The target is a bacterial dinitrogenase iron-molybdenum cofactor biosynthesis domain-containing protein, with this sequence: MKIAVPLFGDRVSPHFGASSRILVIEALEGRMIHRGILHTGRGDGWQLARHLAALEIDVLVCNGIQRKHKEWLRHRGIEVLDNRRGAAEDLVTAFIISGR

The starting binder is a nanobody of 121 residues: QVQLQESGGGLVQPGGSLRLSCAASGRIYSTDAMSWFRQAPGKEREFVATAYGSPILTFYADSVQGRFTVSRDNAKNTVYLQMNSLKPEDTAVYYCAIARNPARYTRPDYWGQGTQVTVSS

Computed backbone of the complex, before any changes:
Amino acid sequence: MKIAVPLFGDRVSPHFGASSRILVIEALEGRMIHRGILHTGRGDGWQLARHLAALEIDVLVCNGIQRKHKEWLRHRGIEVLDNRRGAAEDLVTAFIISGR
Amino acid sequence: QVQLQESGGGLVQPGGSLRLSCAASGRIYSTDAMSWFRQAPGKEREFVATAYGSPILTFYADSVQGRFTVSRDNAKNTVYLQMNSLKPEDTAVYYCAIARNPARYTRPDYWGQGTQVTVSS
Repeated sequence: MKIAVPLFGDRVSPHFGASSRILVIEALEGRMIHRGILHTGRGDGWQLARHLAALEIDVLVCNGIQRKHKEWLRHRGIEVLDNRRGAAEDLVTAFIISGR
Repeated sequence: QVQLQESGGGLVQPGGSLRLSCAASGRIYSTDAMSWFRQAPGKEREFVATAYGSPILTFYADSVQGRFTVSRDNAKNTVYLQMNSLKPEDTAVYYCAIARNPARYTRPDYWGQGTQVTVSS
């Protein structure tokens, strides 16, 4: 399972399409097996959405996201957990443990 | 068939810098992930960095974030690793690797032979 979190510093970015750094976590059987930071140029939310699909991201954890981007991602089988705030690491750890 | 040749390894003092290069032969696509891994003695091979796409996107392991920069010249089928602020913990054989599916950059399809990097006083 691959989880992506748009970053602002070490926290979830306020806006999906505005982030230039994305935390990417791969988890297997409730265990984090890979962690990395994707560096993107500043682009729009469509470019980021296409990158997430190409990387086979399963879950996006974010705060604000435009409906058009959220719907596009969900149509491609990406679960969108929006309106999430706080330290990105804490949110991913909680998700891996509880599935939420 | 793809073949990979790393170069640029060597001995360097802590705090120093090295630049690794990896030339790929064969058909290489911009969507292939060209990556660096490393293996220290007695440890498992670990991911360091990858570059793919157009425009190029980069990934880094946490341990090298801010110190290493991966880059790529698609016209030359070459990936580079600029290593700054080197620490003794960075001592390893560094491998170039290619994954045809960039989503599987942690499980490459092709491997190079490796180049030794030693960080020591």

Residues are numbered sequentially along each chain, without an antibody numbering scheme. The site on the target includes the strand from H34 to H39, the strand residues K2, V24 and E26, and a helix bearing H51 and L55, followed by E56. The nanobody's CDR2 and adjacent framework lie along the strand, with binder T58 and Y60 making backbone hydrogen bonds to target H39 and I37. CDR3 reaches target K2, E26, H34, L55 and E56. All structures and effects described here come from computer prediction, and none has been confirmed by experiment.

The first step changes Y to F at position 52 in CDR2, where the tyrosine packs against target L55. The result is a large predicted gain, and this design becomes the running best. F52 lies against both L38 and L55 of the target, although binder N101 loses its hydrogen bond to target E56. The two side chains differ only by a hydroxyl, so the likely explanation is that a purely nonpolar ring settles better against two leucines.

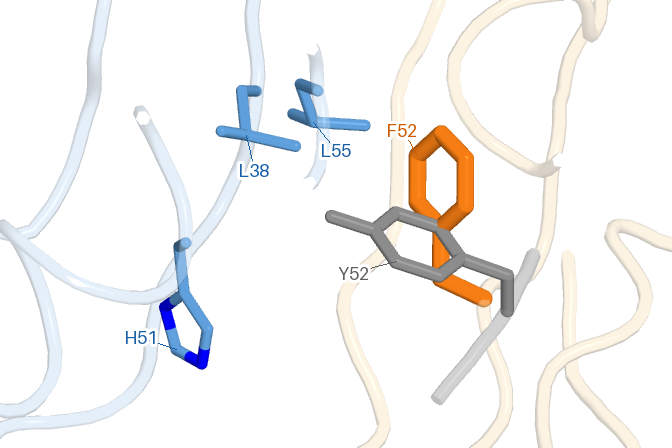
Y to F at position 52 is shown near target L38, H51 and L55, with the old side chain in gray, the new one in orange and the target's residues in blue. These views use one predicted model apiece and draw its polar contacts as dashes; the description keeps to bonds found in a majority of the models.

The next step combines two CDR2 changes: F back to Y at position 52, and L to F at position 57. F52 rests on the two target leucines, and L57 on target L38, T40 and H51. The modelled interface deteriorates sharply. Y52 forms a hydrogen bond to target H51, and F57 reaches target Q47, but both positions lose L38. Giving up that nonpolar packing may be the cost, though the two changes cannot be judged separately.

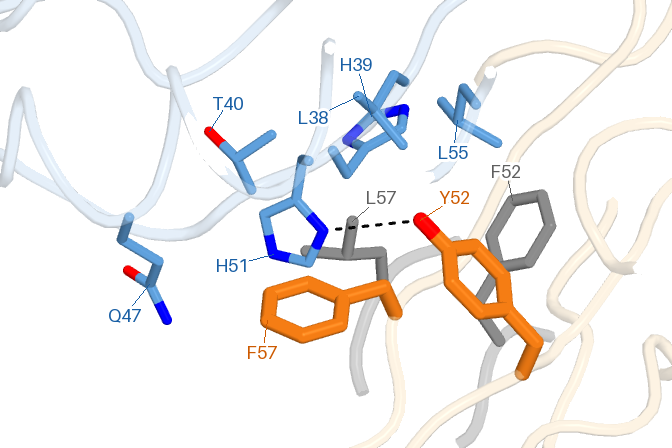
L to F at position 57 and F to Y at position 52 appear with target L38, H39, T40, Q47, H51 and L55.

The change from F to Y at position 52 is now paired with S to I at position 30 in CDR1. The phenylalanine touches target L38 and L55, while the serine has no steady partner. A large predicted loss follows. I30 stays clear of the target, and Y52 keeps only L55. Binder N101 regains its hydrogen bond, while binder F59 loses contact with target H34. Since the first step tested position 52 alone, the tyrosine is the likelier cause.

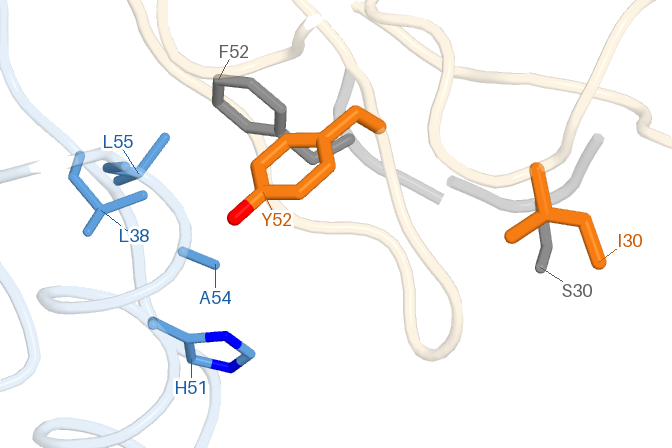
F to Y at position 52 and S to I at position 30 are drawn with target L38, H51, A54 and L55.

In CDR2, S becomes D at position 54, where the serine makes no consistent contact with the target. The modelled interaction gets weaker. The aspartate finds no partner either, and binder F52 slips off target L38, even as N101 recovers its bond to target E56. The change may act indirectly, by altering how the loop presents F52.

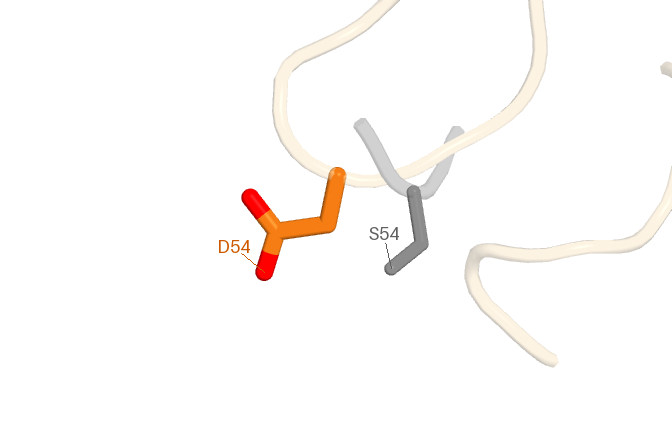
S to D at position 54 is shown with no target residue near enough to draw.

The following step changes I to D at position 56 in CDR2 and R to N at position 104 in CDR3. Neither original residue has a lasting contact with the target. The modelled interface improves, and both changes join F52 in the running best. Binder D56 packs against target G41, while N104 remains out of contact. In CDR3, N101 bonds to target E56 again and Y105 loses its hydrogen bond to target H34. A short polar side chain may suit the edge of the site better than isoleucine, but either change could account for the gain.

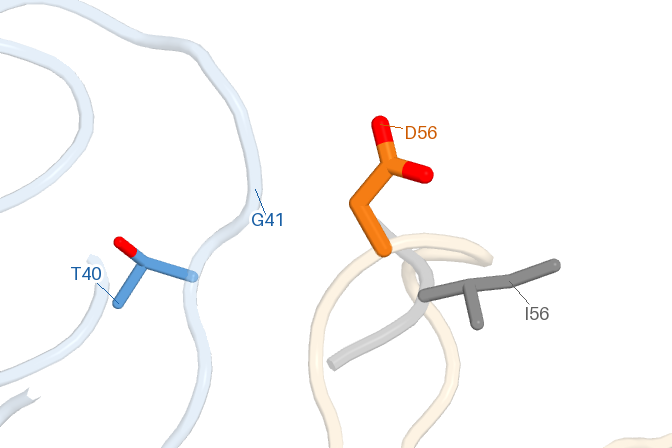
I to D at position 56 is seen beside target T40 and G41.

Next, Y becomes F at position 29, a CDR1 residue with no steady target contact. The modelled interaction is essentially unchanged, so the running best keeps its tyrosine. F29 also stays off the target, which probably explains why removing a hydroxyl matters so little here.

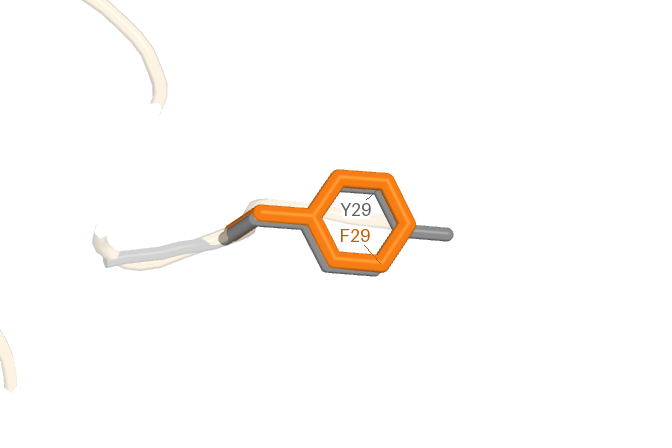
Y to F at position 29 appears without target residues, as none lies close enough.

Two CDR2 changes then come together: S to G at position 54 and T to I at position 58. In the running best, S54 grazes target H51, and T58 pairs its backbone with that of target H39. The outcome is a predicted loss. I58 preserves the backbone bond, whereas G54 has no steady contact. Glycine may make the loop too flexible, but the contacts do not show which change is responsible.

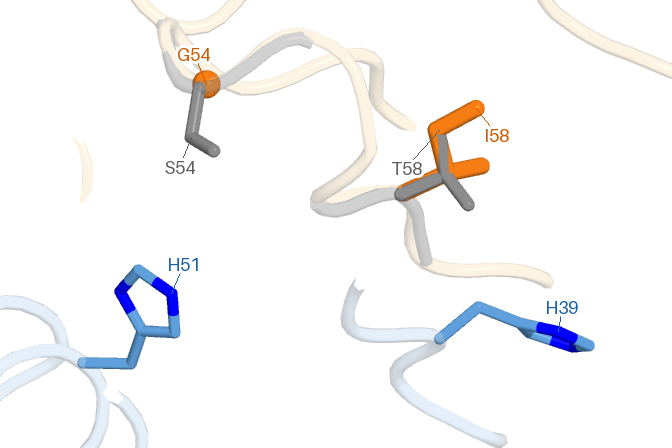
T to I at position 58 and S to G at position 54 are shown with target H39 and H51.

Back in CDR1, T changes to S at position 31, where the threonine does not engage the target. There is no appreciable predicted gain or loss, and the change is not kept. The serine makes no contact either, so the missing methyl group appears to have little role in this interface.

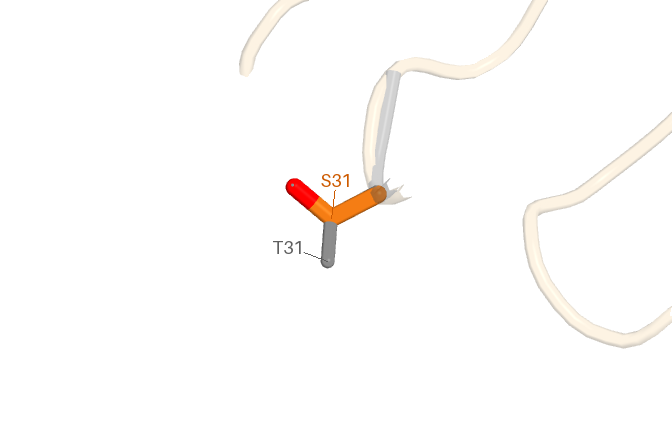
T to S at position 31 is shown with no target residue in drawing range.

The next step changes F to A at position 52 and D to E at position 56. The old residues pack on the target's leucine pair and on its G41, respectively. The modelled interaction gets much weaker. A52 has no steady contact, and the new glutamate only brushes target H51. Binder F59 picks up target L55, and binder L57 loses target T40. Alanine is probably too small to cover the leucines, although the glutamate may contribute to the loss.

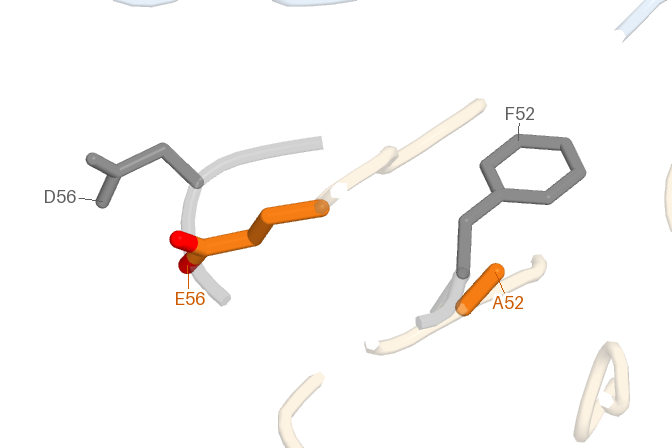
D to E at position 56 and F to A at position 52 are shown with the old binder laid onto the new pose and no target residue close enough to draw.

A single change, F to L at position 52, again replaces the ring that lies on target L38 and L55. The modelled interface deteriorates greatly. L52 loses L38 and scarcely reaches L55, and a restored hydrogen bond from binder Y105 to target H34 does not compensate. Being hydrophobic is evidently not enough: the position seems to need the length and broad face of phenylalanine.

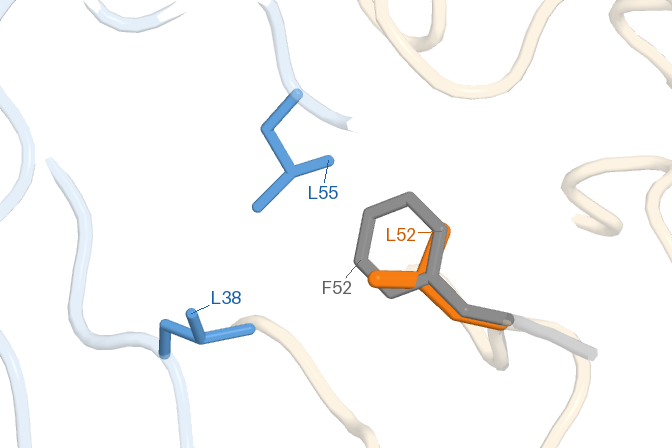
F to L at position 52 is drawn against target L38 and L55.

In CDR3, R changes to S at position 107. The arginine forms a salt bridge with target E26 and also lies near the positive charge of target K2. The modelled interface holds about level, and the running best retains the arginine. S107 has no steady contact. The attraction and repulsion may roughly cancel, so that losing both makes little difference.

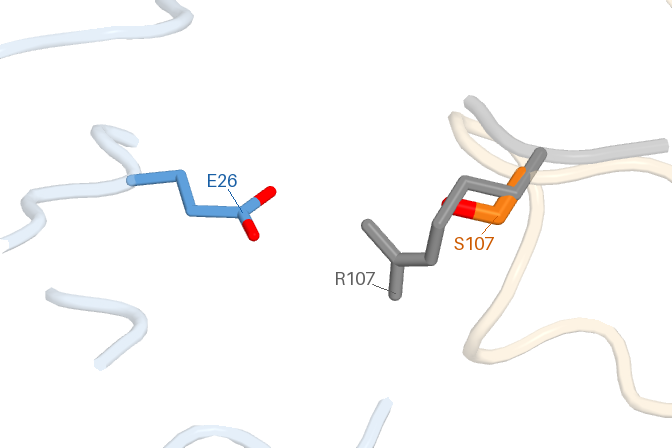
R to S at position 107 is shown near target E26.

Another CDR3 step changes A to S at position 99, where the alanine has no regular contact with the target. The modelled interaction stays much the same, and A99 remains. The serine does not reach the target, leaving its hydroxyl with no partner across the interface.

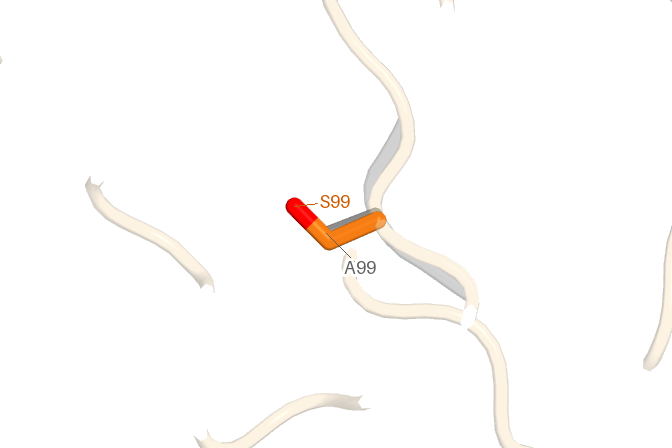
A to S at position 99 appears with no target residue close enough to include.

At position 56, D changes to Y, replacing the binder residue that packs on target G41. This brings a predicted loss. The tyrosine finds no steady contact, and binder N101 loses its bond to target E56. Binder P55 now touches target H51 and Y105 bonds to target H34, but these do not make up the difference. The long side chain may fit poorly beside the target's loop.

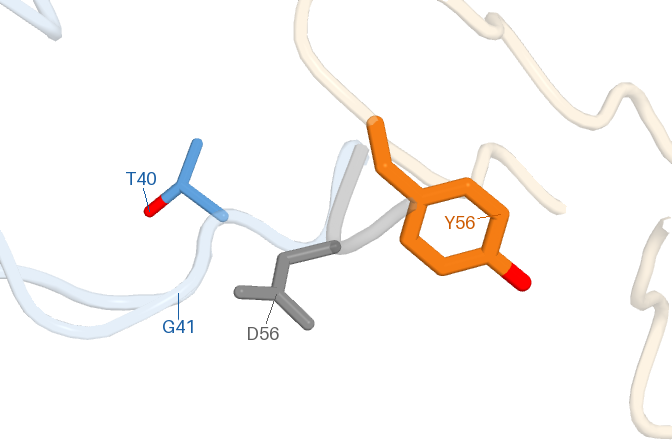
D to Y at position 56 is drawn next to target T40 and G41.

The step that follows changes P to K at position 102 in CDR3, where the proline lightly touches target L55. Neither a predicted gain nor a loss stands out, so the proline stays. K102 packs on target A54, and binder D56 gains a backbone hydrogen bond to target G41, but F52 loses target L38. These shifts may offset one another.

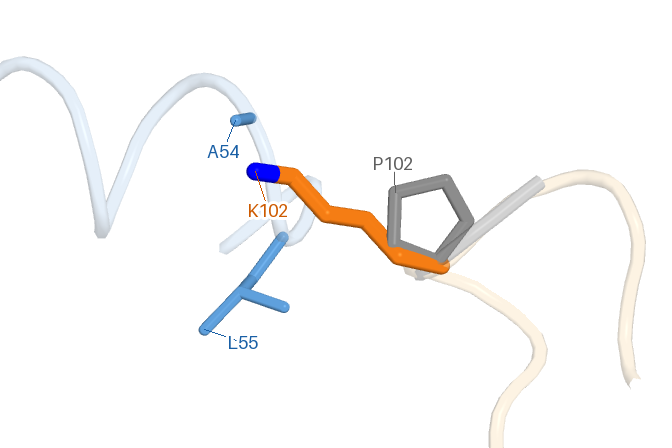
P to K at position 102 is shown with target A54 and L55.

In CDR2, F changes to H at position 59. The phenylalanine spreads across target V24, H34, G36, I37 and L38. The modelled interaction gets weaker. H59 keeps most of that packing and forms hydrogen bonds to target H34 and to the backbone of I37 and L38, while binder D56 loses target G41. Burying a polar ring against this largely nonpolar surface probably costs more than the new bonds return.

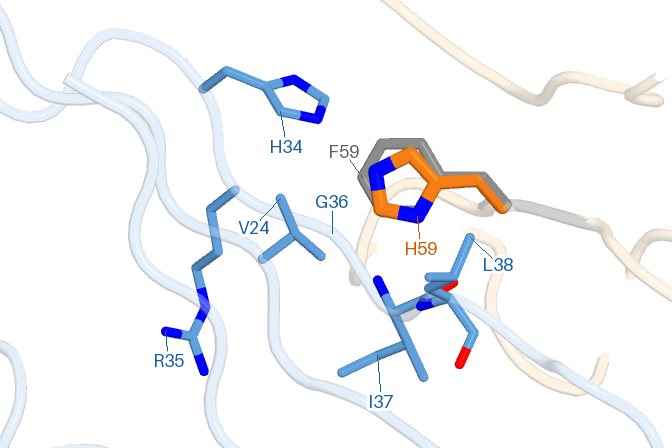
F to H at position 59 is seen against target V24, H34, R35, G36, I37 and L38.

Position 56 is then changed from D to H, again replacing the residue that sits on target G41. The modelled interface is about as good as before, and the aspartate is retained. The histidine makes light contact with target H39, T40 and G41. A negative charge therefore seems unnecessary here, and staying close to the target's loop may matter more.

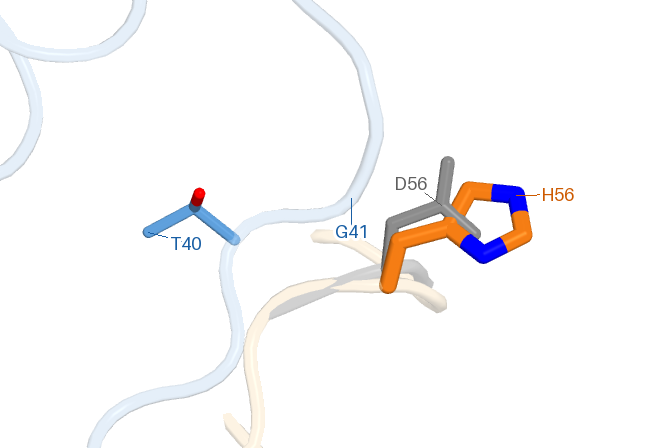
D to H at position 56 is shown alongside target T40 and G41.

The next pair is F to T at position 52 and D to G at position 56, which replaces the contacts with target L38 and L55 and with target G41. The predicted loss is large. Neither new residue touches the target steadily, and binder F59 moves onto target L55 and away from V24, G36 and I37. As with alanine, a small residue at position 52 seems to let the neighbouring ring shift, although the glycine's share is unknown.

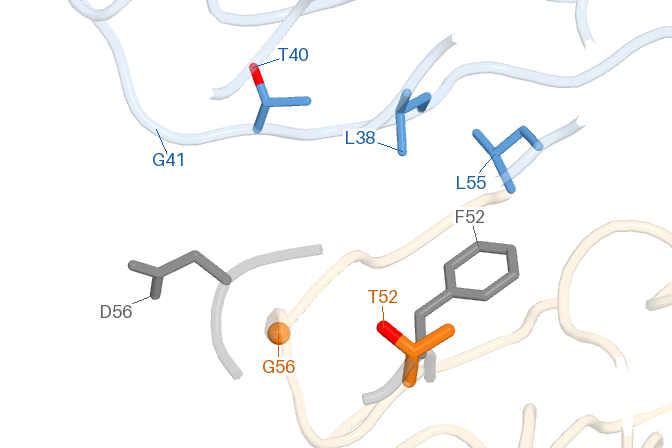
F to T at position 52 and D to G at position 56 appear with target L38, T40, G41 and L55.

In CDR3, Y changes to F at position 105. In the running best, this tyrosine only skims target K2, V24 and H34. The modelled interface improves, and the change is carried forward. F105 retains just a faint contact with K2, so the contacts do not explain the gain. One possibility is that the hydroxyl, lacking a steady hydrogen bond to the target, was unfavourable to bury.

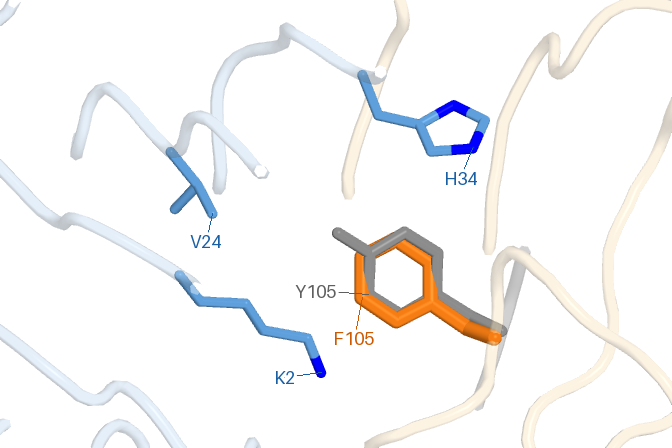
Y to F at position 105 is drawn with target K2, V24 and H34.

In CDR2, T changes to Y at position 58, whose backbone bonds to that of target H39. The modelled interaction hardly moves, and the threonine stays. Y58 keeps the same bond, and binder D56 adds a backbone bond to target G41. Threonine, isoleucine and tyrosine all preserve the pairing with H39, which suggests that this position works mainly through its backbone.

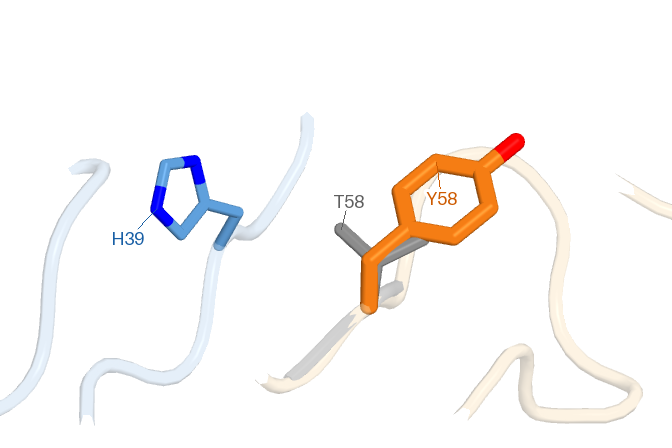
T to Y at position 58 is shown beside target H39.

The best design overall carries four changes: Y to F at position 52, I to D at position 56, R to N at position 104 and Y to F at position 105. It shows a large predicted gain over the starting nanobody, and its interface is modelled with confidence.

Its sequence is: QVQLQESGGGLVQPGGSLRLSCAASGRIYSTDAMSWFRQAPGKEREFVATAFGSPDLTFYADSVQGRFTVSRDNAKNTVYLQMNSLKPEDTAVYYCAIARNPANFTRPDYWGQGTQVTVSS

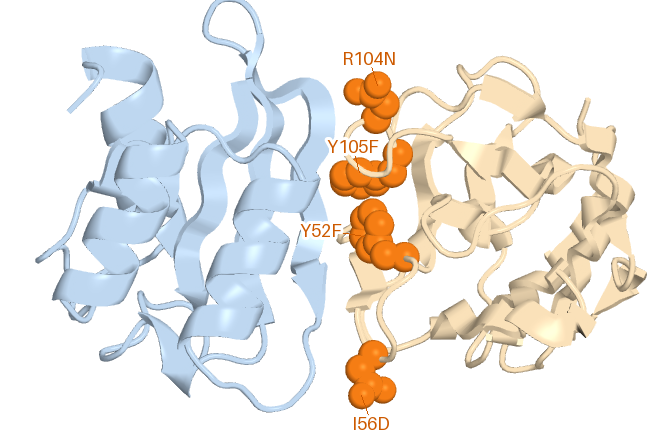
The whole final complex is shown with the target in pale blue, the binder in pale orange and the side chains that differ from the start as orange spheres.

For this target, the predictions favor a binder that pairs its backbone with the exposed strand and covers the neighbouring nonpolar surface with phenylalanine rings. Binder F52, on target L38 and L55, is the clearest preference, since designs with tyrosine, leucine, alanine or threonine there all fare much worse. F59 is preferred to histidine over target V24 and G36 to L38, with L57 packing on target L38, T40 and H51. Binder positions 58 and 60 supply the backbone bonds. Around this core, the best design keeps binder D62 paired with target R35, Q65 with H39, N101 with E56 and A103 with K2, though none of these binder residues is varied here.

At the margins, the predictions favor serine at binder position 54, aspartate or histidine at 56 and phenylalanine at 105. They are largely indifferent to the changes tried at 29, 31, 99, 102 and 107. They weigh against aspartate at 54, tyrosine at 56 and, above all, a smaller or more polar side chain against the target's two leucines, even when it comes with an extra hydrogen bond.